# Nanobody mutations at the interface with a DinB family protein

Target, a DinB family protein from Rhodobacterales: MISVDYARTMARYNAWQNGWVAKAVQSMKPADVTKDRGAFFGSIFGTLNHLLWGDQMWLSRLADMPPPAGKITTAQDTAKHCKTVAQWAADRSRTDGQIRVWADGLRPIHLRGDLTWHSAVVDGPISQSMTMCIVTMFNHQIHHRGQVHAMLTAAGVKTADTDLPFMPDTV

Starting nanobody (the binder), numbered sequentially along the chain: QVQLQESGGGLVQAGGSLRLSCAVSGITVSDKNMYWYRQAPGKQRELVAIIGKAGFTYYADSAKGRFTISRDNTKNTVYLQMDNLKPEDTAVYYCNAYAGREDYWGQGTQVTVSS

All structures and outcomes described here come from computational prediction, and none was measured.

## CDR1, CDR2 and the base of CDR3

The first step introduced G52N into CDR2 of the starting design, the initial baseline, where the glycine only grazed target V101. The mutation was predicted to be severely damaging. No reliable binding pose emerged, possibly because asparagine needed more room than was available beside the valine.

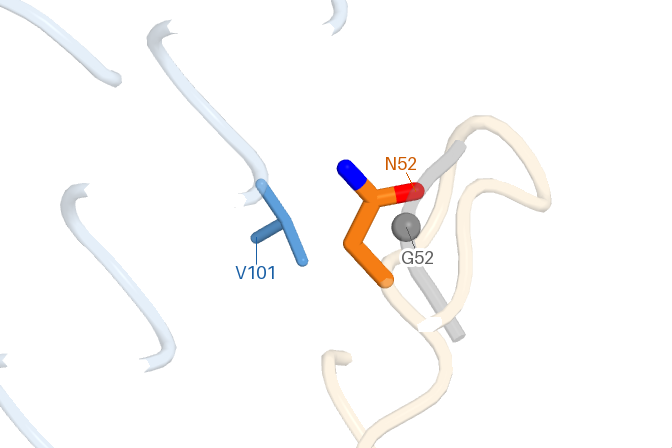
Binder mutation G52N beside target V101, with the old side chain in gray, the new one in orange and target residues in blue, as in all close-ups. In every panel, a dashed line is a polar contact in that particular model; only those that persist from model to model count as bonds in the text.

Step 2 made Y35T in CDR1, replacing a tyrosine that lay against target Q98 and formed a hydrogen bond with it. This variant ranked far lower than the baseline and could not be placed on the target with confidence. Threonine retains a hydroxyl, but probably held it too close to the backbone to reach the glutamine.

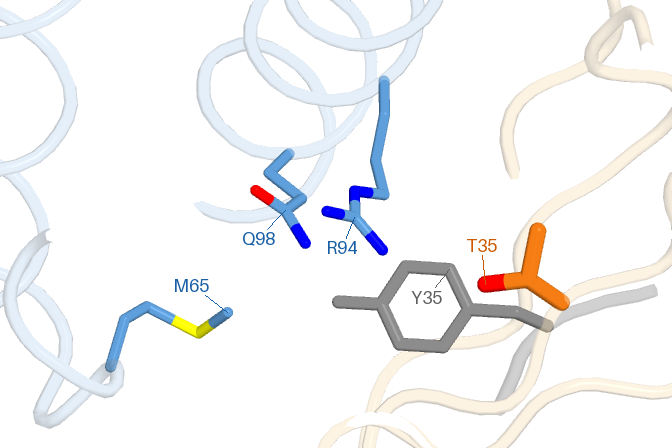
Binder mutation Y35T with target M65, R94 and Q98.

In step 3, Y35S exchanged the same partner of target Q98 for serine. The calculation strongly disfavored it, and the pose was again uncertain. Together, the two substitutions suggested that a hydroxyl alone was insufficient without the reach and flat packing surface of the ring.

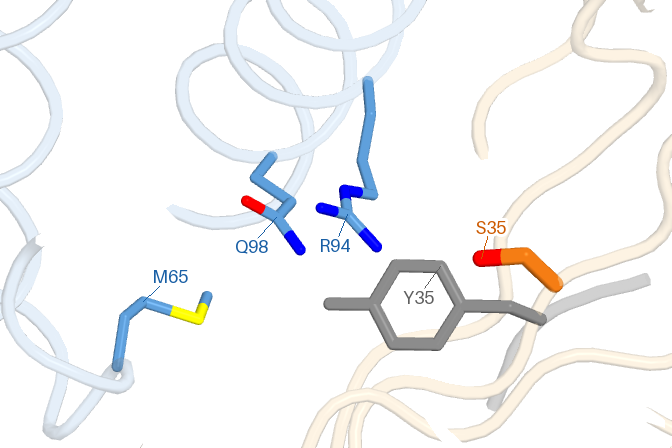
Binder mutation Y35S with target M65, R94 and Q98.

Step 4 tested N96K at the base of CDR3, where the asparagine made only marginal contact with target R94. The mutation was predicted to diminish binding sharply. No dependable pose was obtained, but a long, positively charged side chain next to an arginine could plausibly cause both crowding and repulsion.

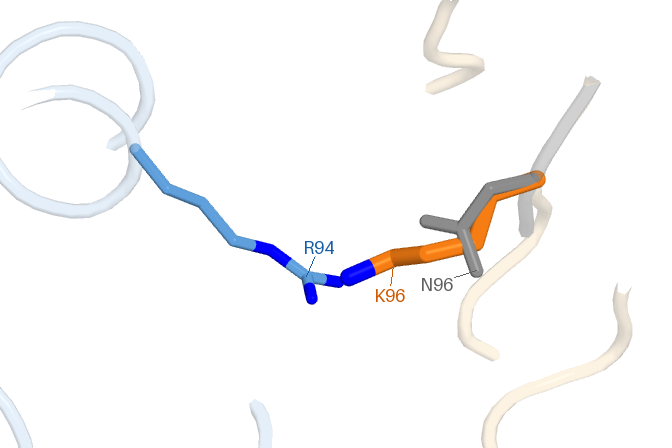
Binder mutation N96K near target R94, with the variant laid onto the earlier design's pose.

With G52Y, step 5 put an aromatic ring in place of the glycine that brushed target V101. The modelled interface deteriorated greatly, leaving no well-defined pose. Although tyrosine can pack well against valine, this result and G52N both pointed to a shortage of space between CDR2 and the target helix.

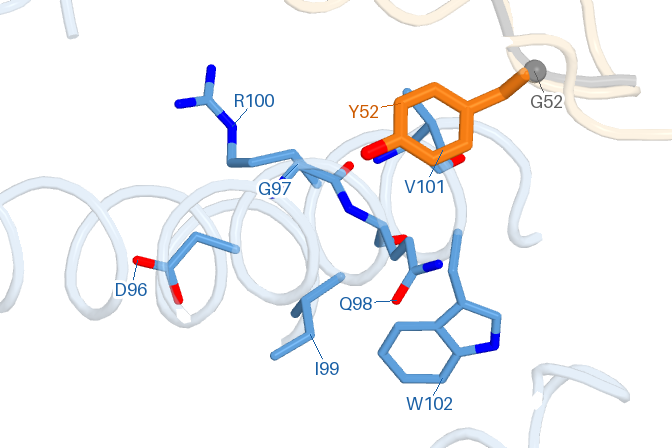
Binder mutation G52Y against target residues D96 to W102, including V101, with the variant laid onto the earlier design's pose.

## CDR2 along the target helix

Step 6 combined G52S in CDR2 with G100S in CDR3. Binder G52 had only glancing contact with target V101, and binder G100 had no consistent partner on the target. The pair was predicted to be advantageous, and both mutations entered the baseline. Binder S52 now packed against target V101, while binder S100 still made no lasting contact. Serine may have been just large enough to fill a narrow gap at position 52, but neither mutation was tested alone, so the gain could not be assigned to either.

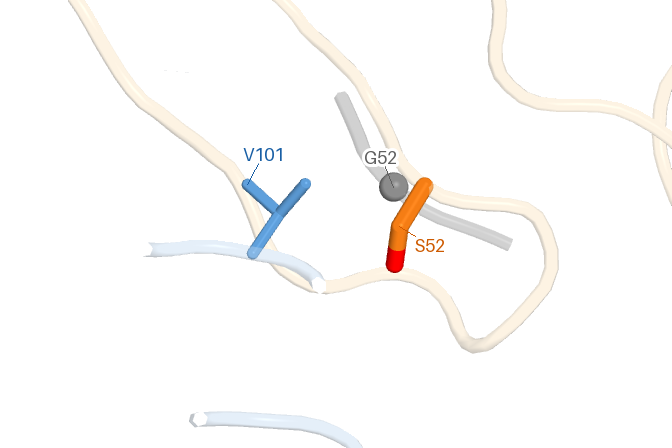
Binder mutation G52S beside target V101.

In step 7, Y58N removed a CDR2 ring that rested on target G97 and R100. A large loss of binding was predicted, and the model gave no trustworthy pose. A helical glycine leaves a shallow patch that a flat ring can cover, and the adjacent arginine offers a long side chain to lie against. Asparagine was probably too small and polar to use either surface.

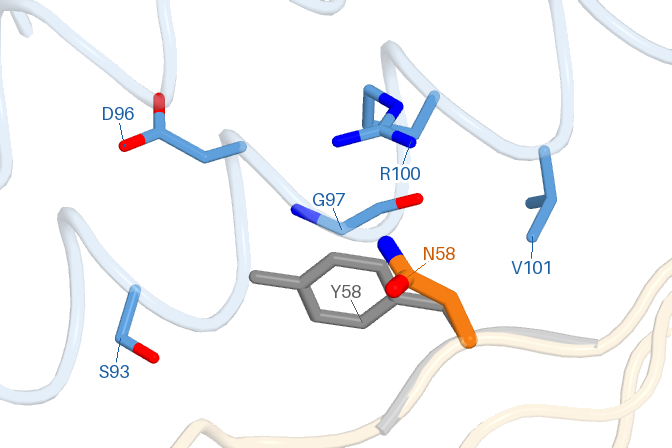
Binder mutation Y58N with target S93, D96, G97, R100 and V101, the variant laid onto the earlier design's pose.

## CDR3 and the target loop around P66

Step 8 introduced Y98Q into CDR3, where the tyrosine packed against M65 and P66 in a target loop. The calculation favored the mutation, and it was carried forward. Binder Q98 kept the contact with P66, no longer packed on M65, and formed a hydrogen bond with the target's own Q98. A slender, flexible amide may have suited this junction of loop and helix better than a ring, since it could touch the proline while reaching a polar partner.

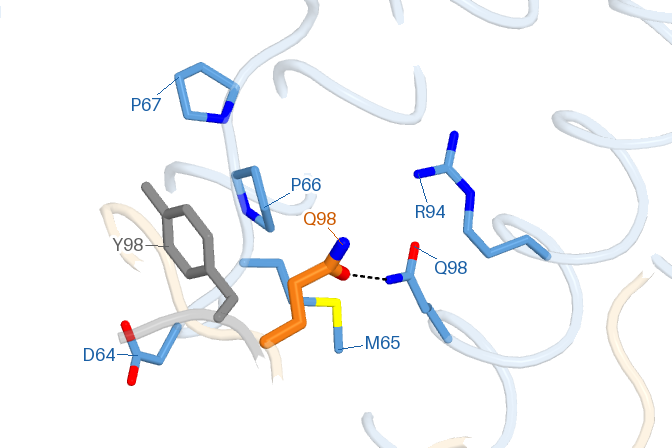
Binder mutation Y98Q with target D64, M65, P66, P67, R94 and Q98.

Step 9 changed the next binder residue with A99K. The alanine had been in faint contact with target D64, M65 and P66. The modelled interface improved greatly, and this variant became the baseline.

Binder K99 itself made no persistent contact with the target, but its neighbors rearranged. Binder Y35 gained packing against target R94, binder N96 formed a hydrogen bond with that arginine, and framework Q44 formed one with the backbone of target A86. Binder I50 stopped packing on target Q98. Binder Q98 also lost its hydrogen bond to that residue, and in the new model it packed against and bonded to target R94. The lysine may have acted indirectly, shifting CDR3 or the seating of the nanobody, although the contacts did not reveal how.

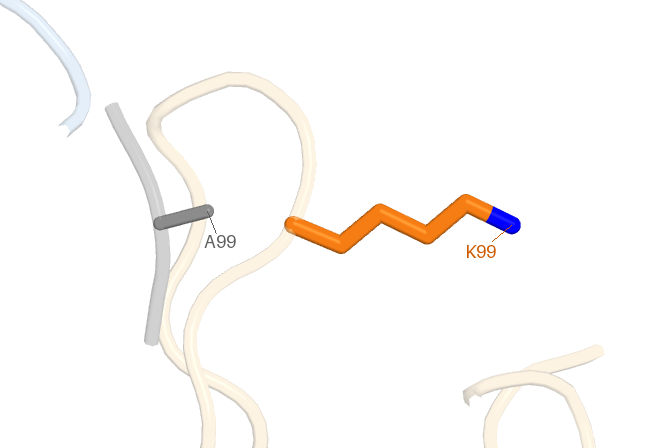
Binder mutation A99K, with the old binder laid onto the new pose and no target residue close enough to be drawn.

## Residues facing target R94, Q98 and V101

Step 10 revisited Y35T on the updated baseline, in which the tyrosine both packed on target R94 and hydrogen-bonded to target Q98. The variant ranked far lower. Binder T35 had no stable contact with the target, the hydrogen bond from binder Q44 to target A86 disappeared, and binder Q98 no longer packed on R94. New contacts appeared, with binder Y37 packing on target R94, binder I50 packing on target Q98, and binder S100 bonding to target D64. These evidently did not compensate, reinforcing the inference that position 35 needed a long reach.

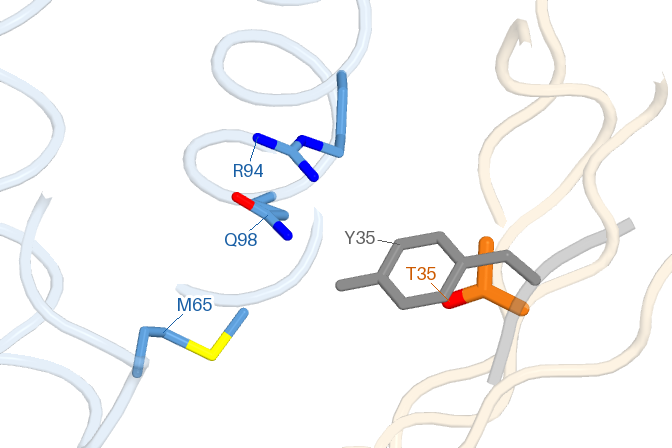
Binder mutation Y35T with target M65, R94 and Q98.

Step 11 paired N33L in CDR1 with S52L in CDR2. Binder N33 skirted target M65, Q98 and V101, while binder S52 packed on V101. The calculation heavily disfavored the combination and did not settle on a pose. Leucine might seem a natural partner for methionine and valine, but its bulk at position 52 would fit the crowding inferred earlier. The effect of N33L could not be separated.

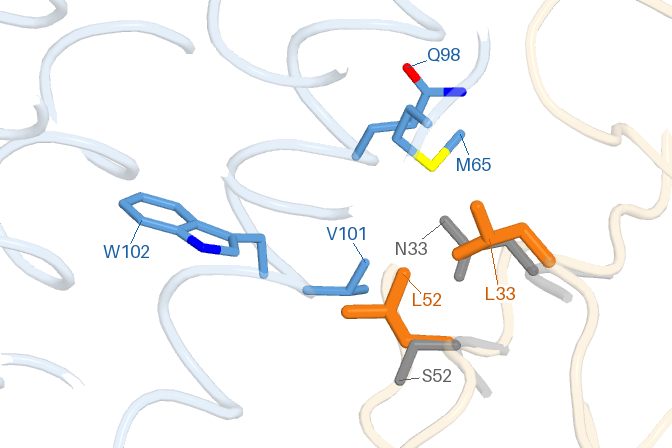
Binder mutations N33L and S52L with target M65, Q98, V101 and W102, the variant laid onto the earlier design's pose.

In step 12, S52T was accompanied by Q98Y, a return to the starting CDR3 residue. The serine touched target V101, and the binder glutamine packed on target P66 and R94 and hydrogen-bonded to the latter. Together the mutations were predicted to be highly damaging, with no credible pose. Tyrosine may have disrupted the polar contacts around R94, the extra methyl group of threonine may have crowded V101, or both may have contributed.

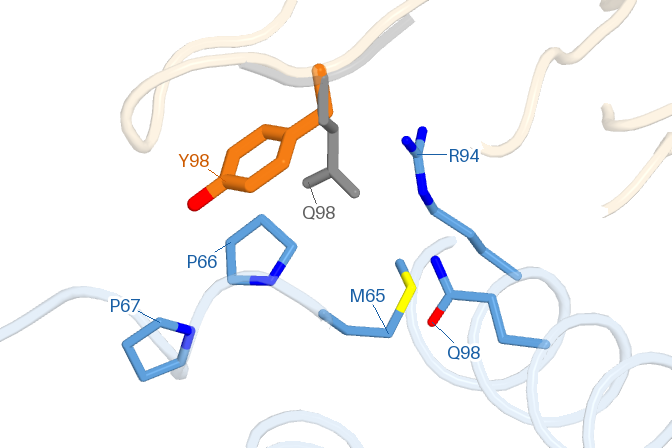
Binder mutation Q98Y with target M65, P66, P67, R94 and Q98, the variant laid onto the earlier design's pose.

Step 13 applied Y58Q to the CDR2 tyrosine covering target G97 and R100. The modelled interface deteriorated severely, and the binder's placement was unresolved. Glutamine reaches farther than the asparagine tried earlier, so the shared result suggested that the broad aromatic face mattered more than length or the capacity for hydrogen bonding.

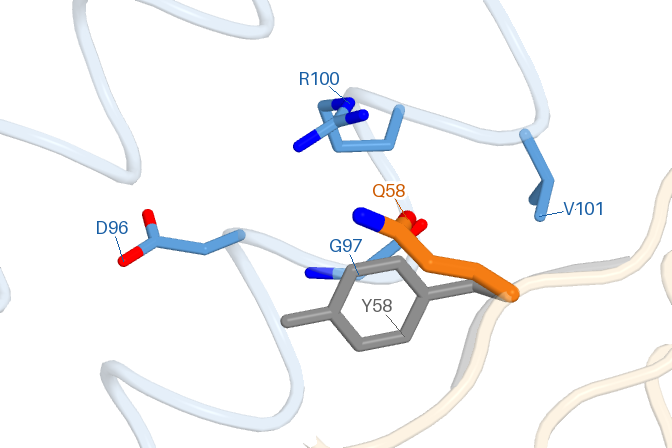
Binder mutation Y58Q with target D96, G97, R100 and V101, the variant laid onto the earlier design's pose.

In step 14, N96G removed the binder side chain at the base of CDR3 that now hydrogen-bonded to target R94. This was predicted to diminish binding greatly. The glycine made no sustained contact. Binder Y35 also lost its packing on R94, binder Q98 its hydrogen bond to R94, and binder Q44 its bond to the target A86 backbone. Binder Y37 gained packing on R94, as did binder I50 on target Q98. Taken with N96K, this suggested that a compact, neutral amide helped organize the residues around the arginine.

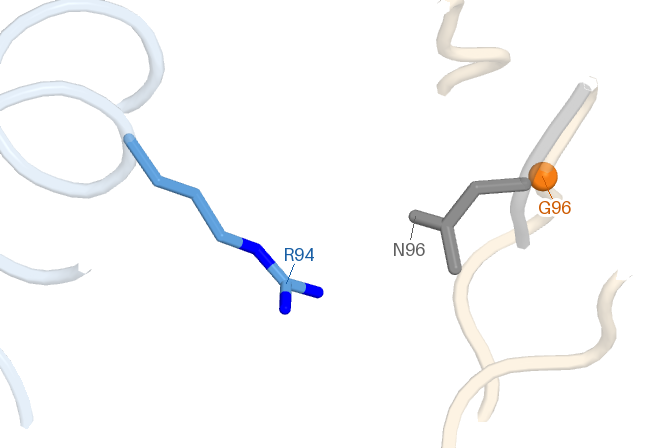
Binder mutation N96G near target R94.

## The CDR2 and CDR3 margins

Step 15 tested S52I alone, at the serine lying against target V101. The variant ranked far below the baseline and yielded no convincing pose. Isoleucine matches valine in hydrophobicity, but its branched side chain probably could not fit. Every variant with a residue larger than serine here had been strongly disfavored, whether that residue was polar or nonpolar.

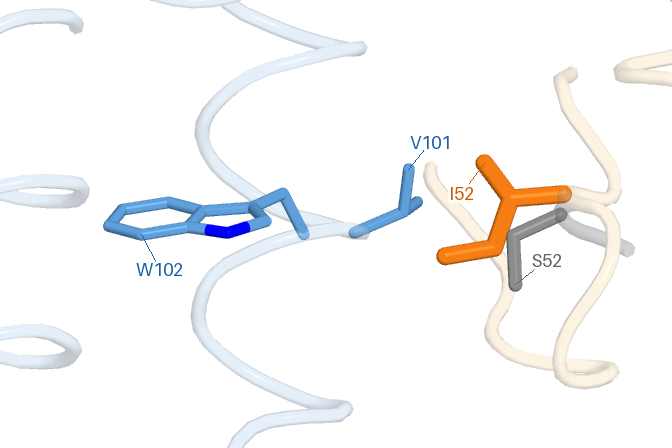
Binder mutation S52I beside target V101 and W102, with the variant laid onto the earlier design's pose.

Step 16 combined I50S in CDR2 with R101W in CDR3. Binder I50 packed against target G97 and V101, and binder R101 against target P67. The pair was strongly disfavored by the calculation, which left the pose in doubt. Serine may have opened a cavity against the helix, while the rigid tryptophan may have fitted the proline-rich loop less well than a flexible arginine. Their individual effects remained unknown.

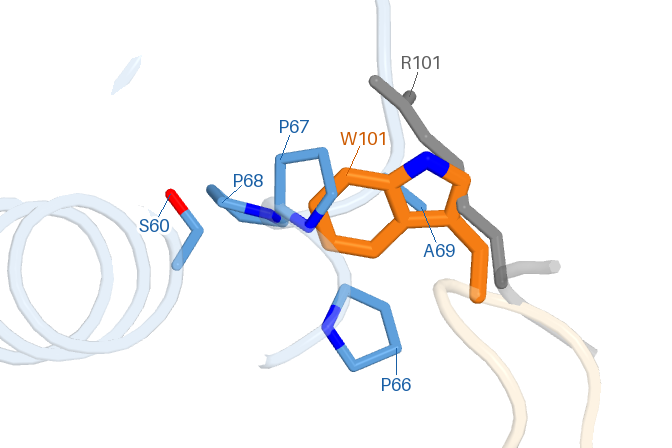
Binder mutation R101W with target S60, P66, P67, P68 and A69, the variant laid onto the earlier design's pose.

## The overall interface

The best design was the baseline established in step 9, carrying G52S, Y98Q, A99K and G100S. It ranked far higher than the starting nanobody, and its interface was predicted with confidence.

Final nanobody sequence: QVQLQESGGGLVQAGGSLRLSCAVSGITVSDKNMYWYRQAPGKQRELVAIISKAGFTYYADSAKGRFTISRDNTKNTVYLQMDNLKPEDTAVYYCNAQKSREDYWGQGTQVTVSS

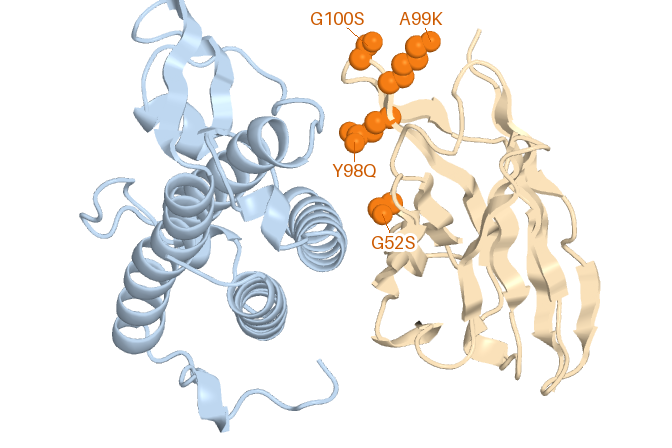
The whole final complex, with the target in pale blue, the binder in pale orange and side chains that differ from the start as orange spheres.

The predictions favored a binder that surrounded target R94 with complementary groups. Binder Y37, N96 and Q98 supplied hydrogen bonds, D103 supplied a salt bridge, and Y35 packed against the arginine while bonding to target Q98. Along the same helix, binder Y58 covered target G97 and R100, I50 packed on G97 and V101, S52 touched V101, and F56 lay over V101, D104 and G105. At the edges, binder Q44 bonded to the target A86 backbone, and binder Q98 and R101 rested on target P66 and P67, respectively. Binder Y37, Q44, F56 and D103 were never varied, and I50 and R101 were changed only together, so their individual importance was not established.

On the binder, the calculations preferred tyrosine at 35 and 58, a residue no larger than serine at 52, asparagine at 96, and glutamine over tyrosine at 98. They also favored lysine over alanine at 99, despite its lack of a steady target contact. The changes they argued against were replacing Y35 or Y58 with smaller polar residues, adding bulk opposite target V101 at position 52, and exchanging the amide at 96 for a positive charge or for no side chain at all.